# Binding a mixed helix and strand surface on an ABM domain

Aromatic side chains favor burial, while backbone groups and acidic side chains need polar partners once water is displaced. A binder has to reconcile these demands at this site on an ABM domain-containing protein from Anaerolineae, here approached with a 68-residue minibinder. Every structure and outcome below comes from computer prediction, with no assay behind it.

Target sequence: MILVRMVFQVKWGKVHEVVNEFKQIEEMMRRVTGSNLRVRILTDLSGPFNTVVQEIEVESLAEWERQRATLFSDPEFQQRQAVSEQPFEAGSIEFYTIEAELGKQ

Starting binder: MLELLREAAEALSPEEFEEFLEAVREFMRRKGIQQSLENNAYFYVQNFMGSGDVKEAVKRALKFLRSN

A model of the two together, with the target as the first chain:
């Protein structure tokens, strides 16, 4: 299992919109790929303002890339992403190996 | 490494791909980002894949990176 972690520095006043957009994209992802990945969308409780974090647990890097390639080819996704304005100023992606998951309920 | 970056490198000339990587590097420097160049390049290609075309995604990413 790996964790994919994306951090977005969102433009002032756009956090709510970005959180909602990410929820809708993940709903589309589940529909298009048939997958049921664990996804968390986080905002800053402390630290840099206007931060949105998306964390996704997936079996492997290859599986992550396969699912994203399927999504990118979907006409509904392409129409949704036709909007030219990007709601963030910067972002990053990191990939981690999940070695353990303790205390999960 | 990351397949989407390999696709970008194959779809572009070596000069175009290096131009993209340099734009990412310069953006990271301006923003004080110290993370992986490859991961950041991947992030921006992925984020602009709305057309489904990796070459178009790089063009849009370049516009964003140079305007911000």

The target's side of the interface includes strand residues Glu89 to Phe95, loop residues Gln86 and Phe88, and helical residues such as Trp64, Glu65 and Phe72. Each variant is built on and compared with the template, meaning the best design so far. Substitutions are always in the binder.

## p.Phe27Leu/p.Lys31Leu

In the binder's second helix, Phe27 rests on target Ala90, and Lys31 grazes target Glu89. After these substitutions, the binder is predicted to hold on far more loosely, and both are dropped.

No reliable pose emerges. Losing the ring or the positive charge near Glu89 could be responsible, but the pair cannot be separated.

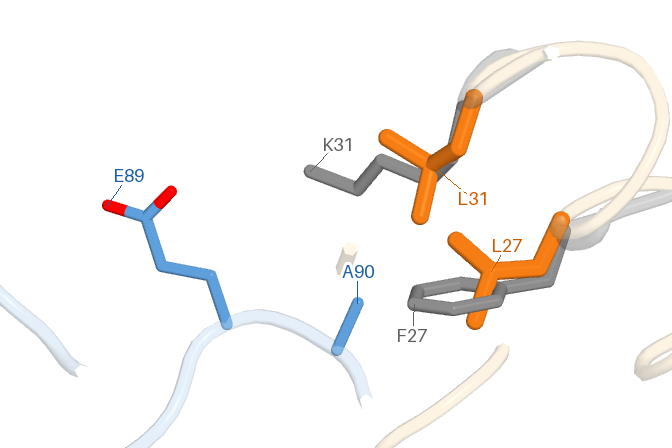
p.Phe27Leu/p.Lys31Leu overlaid on the template's pose, with old side chains gray, new ones orange, and target Glu89 and Ala90 blue. Throughout, dashed lines are the polar contacts of just the one model drawn; a bond that most other predictions lack is treated as absent in the text.

## p.Asn40Arg

Asn40, in the binder's third helix, lightly touches target Gly91 and Ser92. With arginine here, affinity will probably decrease, so the template stays.

The complex cannot be modelled confidently. A long, charged side chain may fit poorly so near the strand.

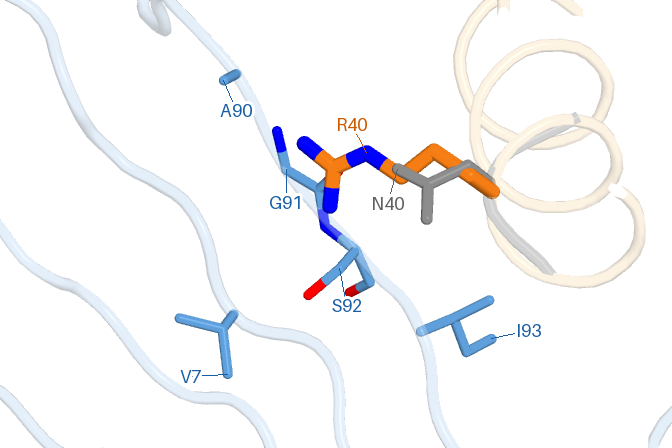
p.Asn40Arg overlaid on the template's pose, near target Gly91, Ser92 and Ile93.

## p.Tyr42Arg/p.Phe43Gly

On the same helix, Tyr42 hydrogen-bonds to target Trp64 and lies against Ile93 and Phe95. Phe43 nestles among target Phe8, Phe88 and Gly91 to Ile93. This pair probably leaves the binder attached much less tightly, and is discarded.

There is no dependable pose. Removing both rings plausibly empties the hydrophobic center of the interface, and glycine may also weaken the helix.

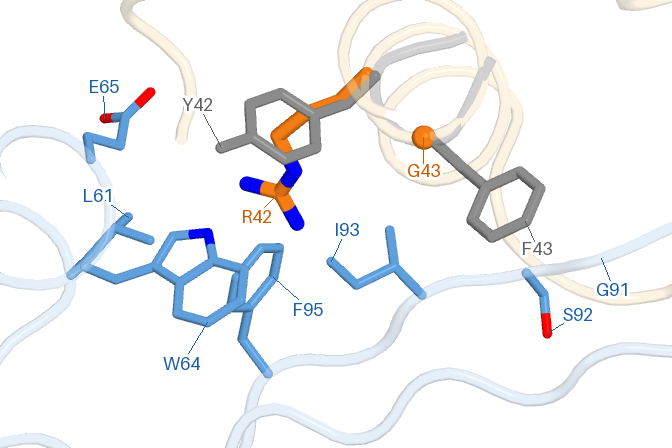
p.Tyr42Arg/p.Phe43Gly overlaid on the template's pose, near target Trp64, Ile93 and Phe95.

## p.Asn39Ser/p.Ser51Asp

Asn39, in the third helix, touches target Ile93 and hydrogen-bonds to its backbone, while loop residue Ser51 brushes target Gln78. Next to the template, this variant is predicted to bind about equally well, and it is not adopted.

Ser39 keeps the touch without the hydrogen bond, and Asp51 stays peripheral. Binder Leu4, Tyr42 and Gln46 pick up contacts with target Arg68, which may offset the loss.

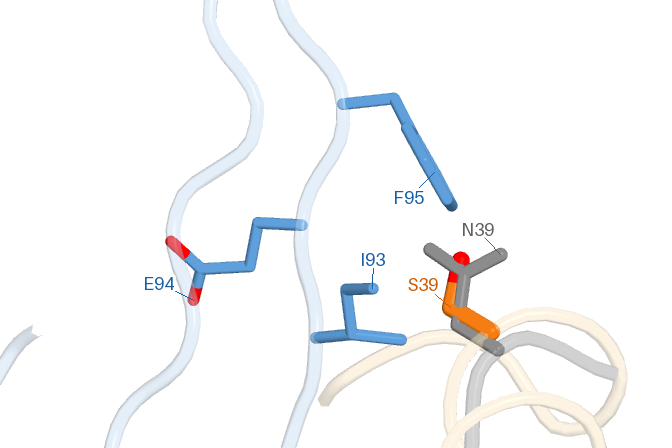
p.Asn39Ser beside target Ile93, Glu94 and Phe95.

## p.Leu2Met/p.Arg60Gln

Leu2, at the binder's N-terminus, sits against target Leu61 and Phe95. Arg60, in the fourth helix, skims target Gln81 and Gln86. The computed binding call is essentially no change, and the template stands.

Met2 retains only Phe95, and Gln60 has no lasting partner. Both look like tolerant edge positions.

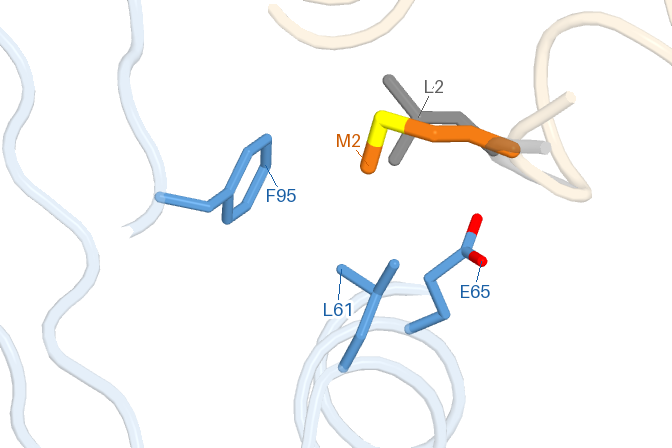
p.Leu2Met beside target Leu61, Glu65 and Phe95.

## p.Phe27His

Here the binder ring resting on target Ala90 changes alone. The predicted effect on affinity is strongly beneficial, and this becomes the template.

His27 still covers Ala90 and adds a hydrogen bond to the backbone of target Glu89. Binder Lys31 now forms a salt bridge with Glu89 and reaches Ala90, while Gln35 lies against target Glu94. Histidine likely suits this strand because it offers both a flat face and a polar nitrogen, which neither phenylalanine nor leucine can do.

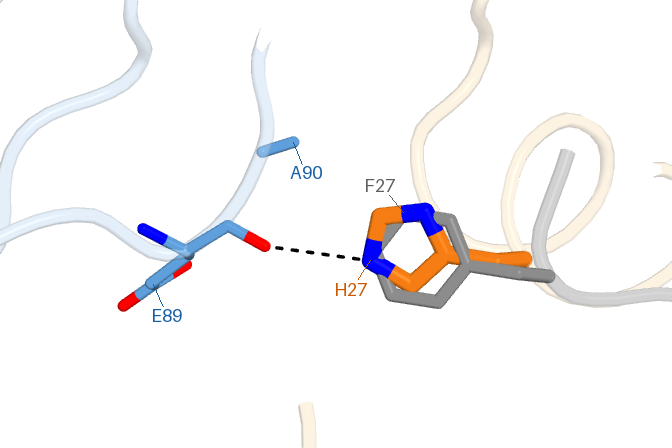
p.Phe27His beside target Glu89 and Ala90.

## p.Phe64Trp

Binder Phe64, in the fourth helix, lies across target Gln86, Phe88 and Glu89. After this substitution, the binder is expected to hold on more loosely, so phenylalanine stays.

The tryptophan touches the same residues, and the contacts do not explain the loss. Its larger ring may simply fit less well.

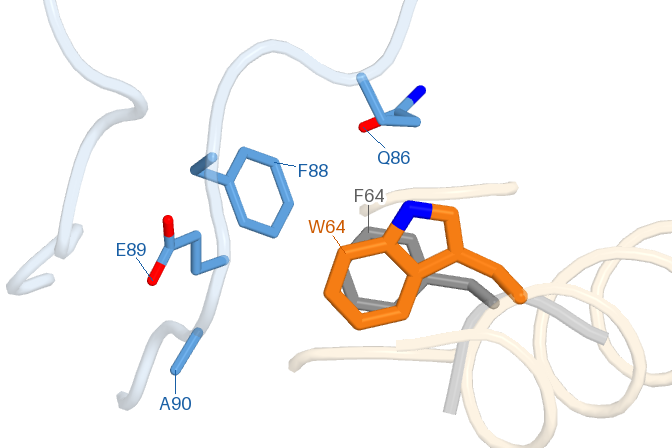
p.Phe64Trp beside target Gln86, Phe88, Glu89 and Ala90.

## p.Asn40Asp/p.Gln46Met

Asn40 sits at the fringe of target Gly91 and Ser92, and Gln46, further along the third helix, leans on target Phe72. With this pair, affinity will probably fall sharply, and the template is kept.

Asp40 only grazes Ser92, whereas Met46 reaches target Trp64, Phe72 and Ile93. A negative charge near strand carbonyls could be costly, though this variant alone cannot assign blame.

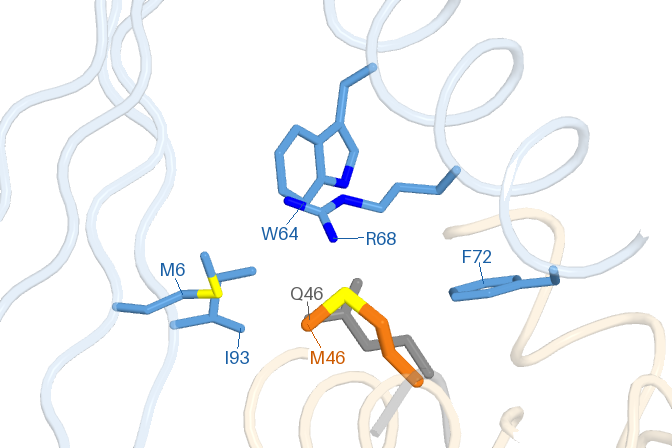
p.Gln46Met among target Trp64, Phe72 and Ile93.

## p.Glu3Tyr/p.Phe48Tyr

Glu3, in the first helix, lies near the like charge of target Glu65. Phe48, in the third, rests on target Gln86. The pair probably leaves the binder attached less tightly, and is not retained.

Tyr3 hydrogen-bonds to Glu65 through its backbone, and Tyr48 still meets Gln86. Binder Gln35 and Asn40 gain strand contacts, but His27 leaves target Ala90 and binder Asn47 loses its hydrogen bond to Gln86. That shift may outweigh any relief of repulsion.

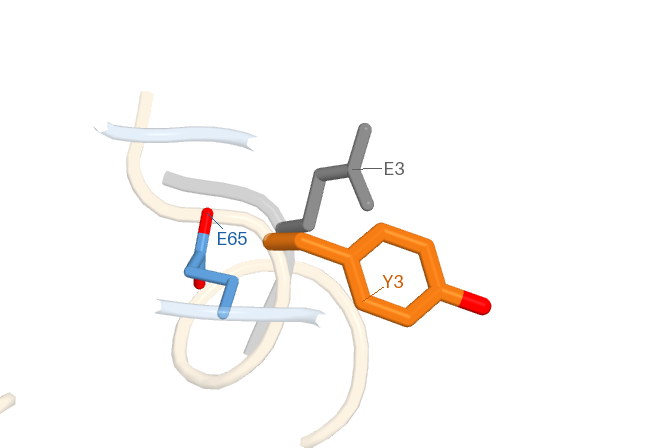
p.Glu3Tyr beside target Glu65.

## p.Gln46Trp/p.Gly50Gln

Gln46 contacts target Phe72, and Gly50, in the following loop, just reaches target Phe72, Phe77, Gln78 and Gln81. Next to the template, this variant is predicted to bind worse, so it is set aside.

Trp46 spreads over target Met6, Trp64, Arg68 and Phe72, and Gln50 meets Gln81. Binder Tyr42 gains a hydrogen bond to target Glu65, while Leu4 loses its own. Added bulk may displace the binder, or the loop may miss glycine's flexibility.

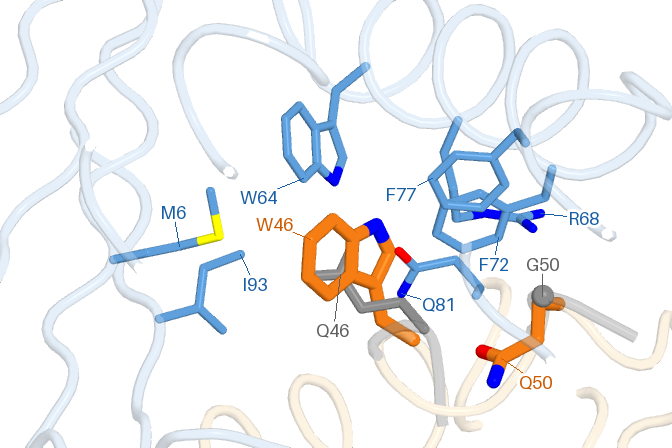
p.Gln46Trp/p.Gly50Gln near target Met6, Trp64, Arg68, Phe72 and Gln81.

## p.Met28Ala/p.Gln35Thr

Met28, in the second helix, makes no consistent target contact, and loop residue Gln35 lies against target Glu94. The computed binding call is a gain, and both substitutions enter the template.

Ala28 remains out of contact and Thr35 still touches Glu94, so the contacts offer no explanation. Smaller side chains might help the binder's own helix and loop settle.

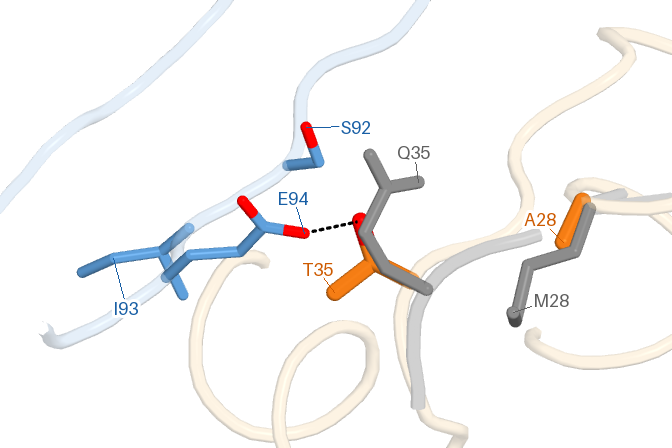
p.Met28Ala/p.Gln35Thr with target Ser92, Ile93 and Glu94.

## p.Lys31Asp/p.Phe64Met

Lys31 now pairs with target Glu89, touches Ala90 and hydrogen-bonds through its backbone to Gln9. Binder Phe64 covers target Gln86, Phe88 and Glu89. The predicted effect on affinity is severely detrimental, and neither is kept.

No trustworthy pose results. Aspartate would turn attraction to Glu89 into repulsion, and methionine lacks phenylalanine's flat face, so either could contribute.

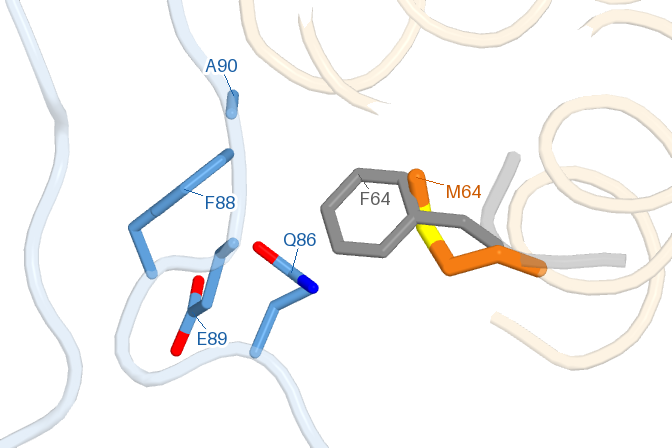
p.Phe64Met overlaid on the template's pose, near target Gln86, Phe88 and Glu89.

## p.Gln46Met/p.Gly52Ser

Gln46 still leans on target Phe72, while loop residue Gly52 has only glancing contact with target Phe72 and Gln78. After these substitutions, the binder is predicted to hold on more tightly, making this the template.

Met46 settles against target Trp64, and Ser52 hydrogen-bonds to target Ser73. Binder Asn47 and Asn68 give up contacts with target Gln86 and Glu89, respectively. Either new interaction could explain the gain. Since methionine is acceptable here, Asp40 becomes the likelier culprit in its earlier pairing, although the template differed.

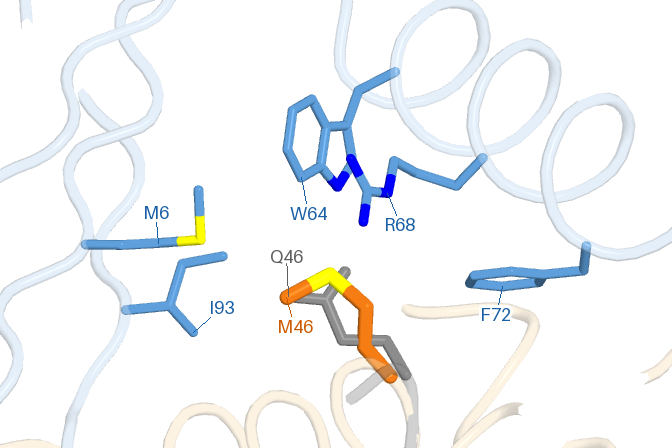
p.Gln46Met near target Met6, Trp64, Phe72 and Ile93.

## p.Asn40Trp

Asn40 remains in slight contact with target Gly91 and Ser92. With tryptophan here, affinity will probably drop steeply, so asparagine stays.

The model finds no convincing pose. Together with the arginine and aspartate variants, this suggests a confined spot that accepts neither bulk nor charge.

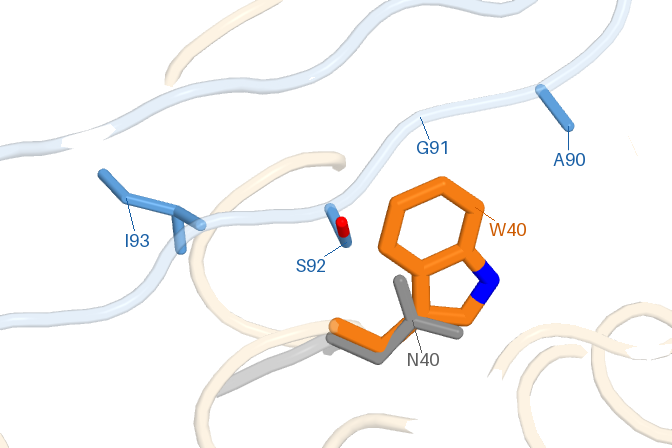
p.Asn40Trp overlaid on the template's pose, near target Ala90 to Ile93.

## p.Phe48Glu

Binder Phe48 rests on target Gln86. Glutamate probably leaves the binder attached far less tightly, and is not carried forward.

Glu48 finds no stable partner, and the distant binder residues Leu2, Glu3 and Leu4 lose their hold on target Leu61 and Glu65. The ring may therefore help position the whole binder.

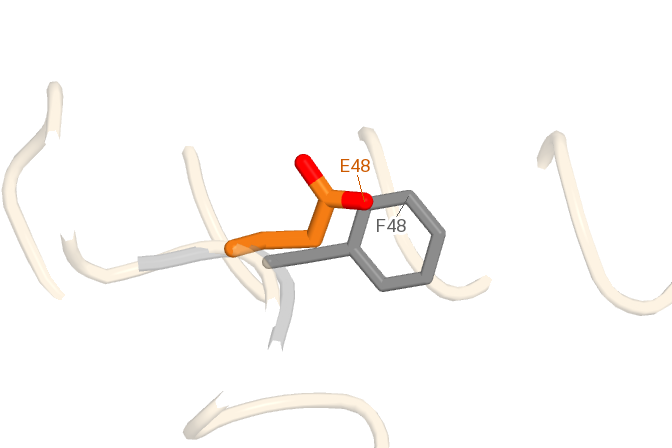
p.Phe48Glu with the old binder overlaid on the new pose and no target residue near enough to draw.

## p.Glu3Lys

In this template, Glu3 hydrogen-bonds to target Glu65 through its backbone. Next to the template, the lysine variant is predicted to bind about equally well, and it is not adopted.

Lys3 keeps that bond without forming a salt bridge, and binder Ile33 gains contact with target Ala90. A backbone interaction would explain why reversing the charge matters so little.

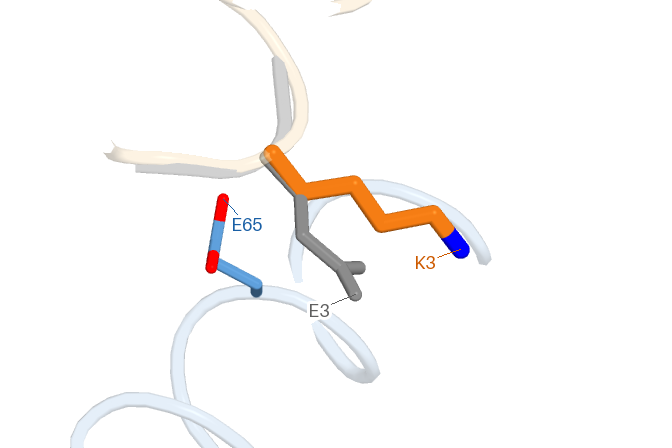
p.Glu3Lys beside target Glu65.

## The resulting design and the target's preferences

The best design carries p.Phe27His/p.Met28Ala/p.Gln35Thr/p.Gln46Met/p.Gly52Ser. It has a confidently modelled interface and is predicted to bind far better than the starting binder.

Final binder: MLELLREAAEALSPEEFEEFLEAVREHARRKGIQTSLENNAYFYVMNFMGSSDVKEAVKRALKFLRSN

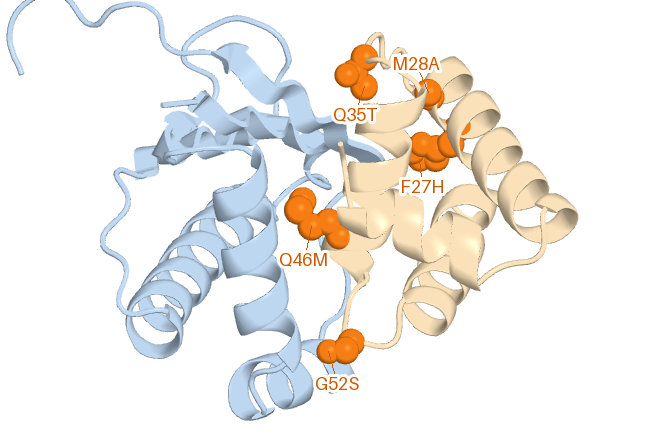
The final complex, with the target pale blue, the binder pale orange and the substituted side chains as orange spheres.

The predictions favor an aromatic center, with binder Tyr42 and Phe43 around target Ile93, flanked by binder Phe48 and Phe64 at the target's Gln86 loop. Along the strand they favor polar partners: a hydrogen-bonding ring at binder position 27, the clearest single gain, and a positive Lys31 facing target Glu89. Binder Asn39 and Tyr44 also bond to the strand's backbone, though the former seems replaceable.

Against the target's helices, a flexible hydrophobic Met46 and a small polar Ser52 are favored as a pair, as are the compact Ala28 and Thr35 elsewhere. The binder's N-terminus tolerates some variation. The predictions argue against bulk or charge at binder position 40, an acid at 48, tryptophan at 64, and stripping out the central rings.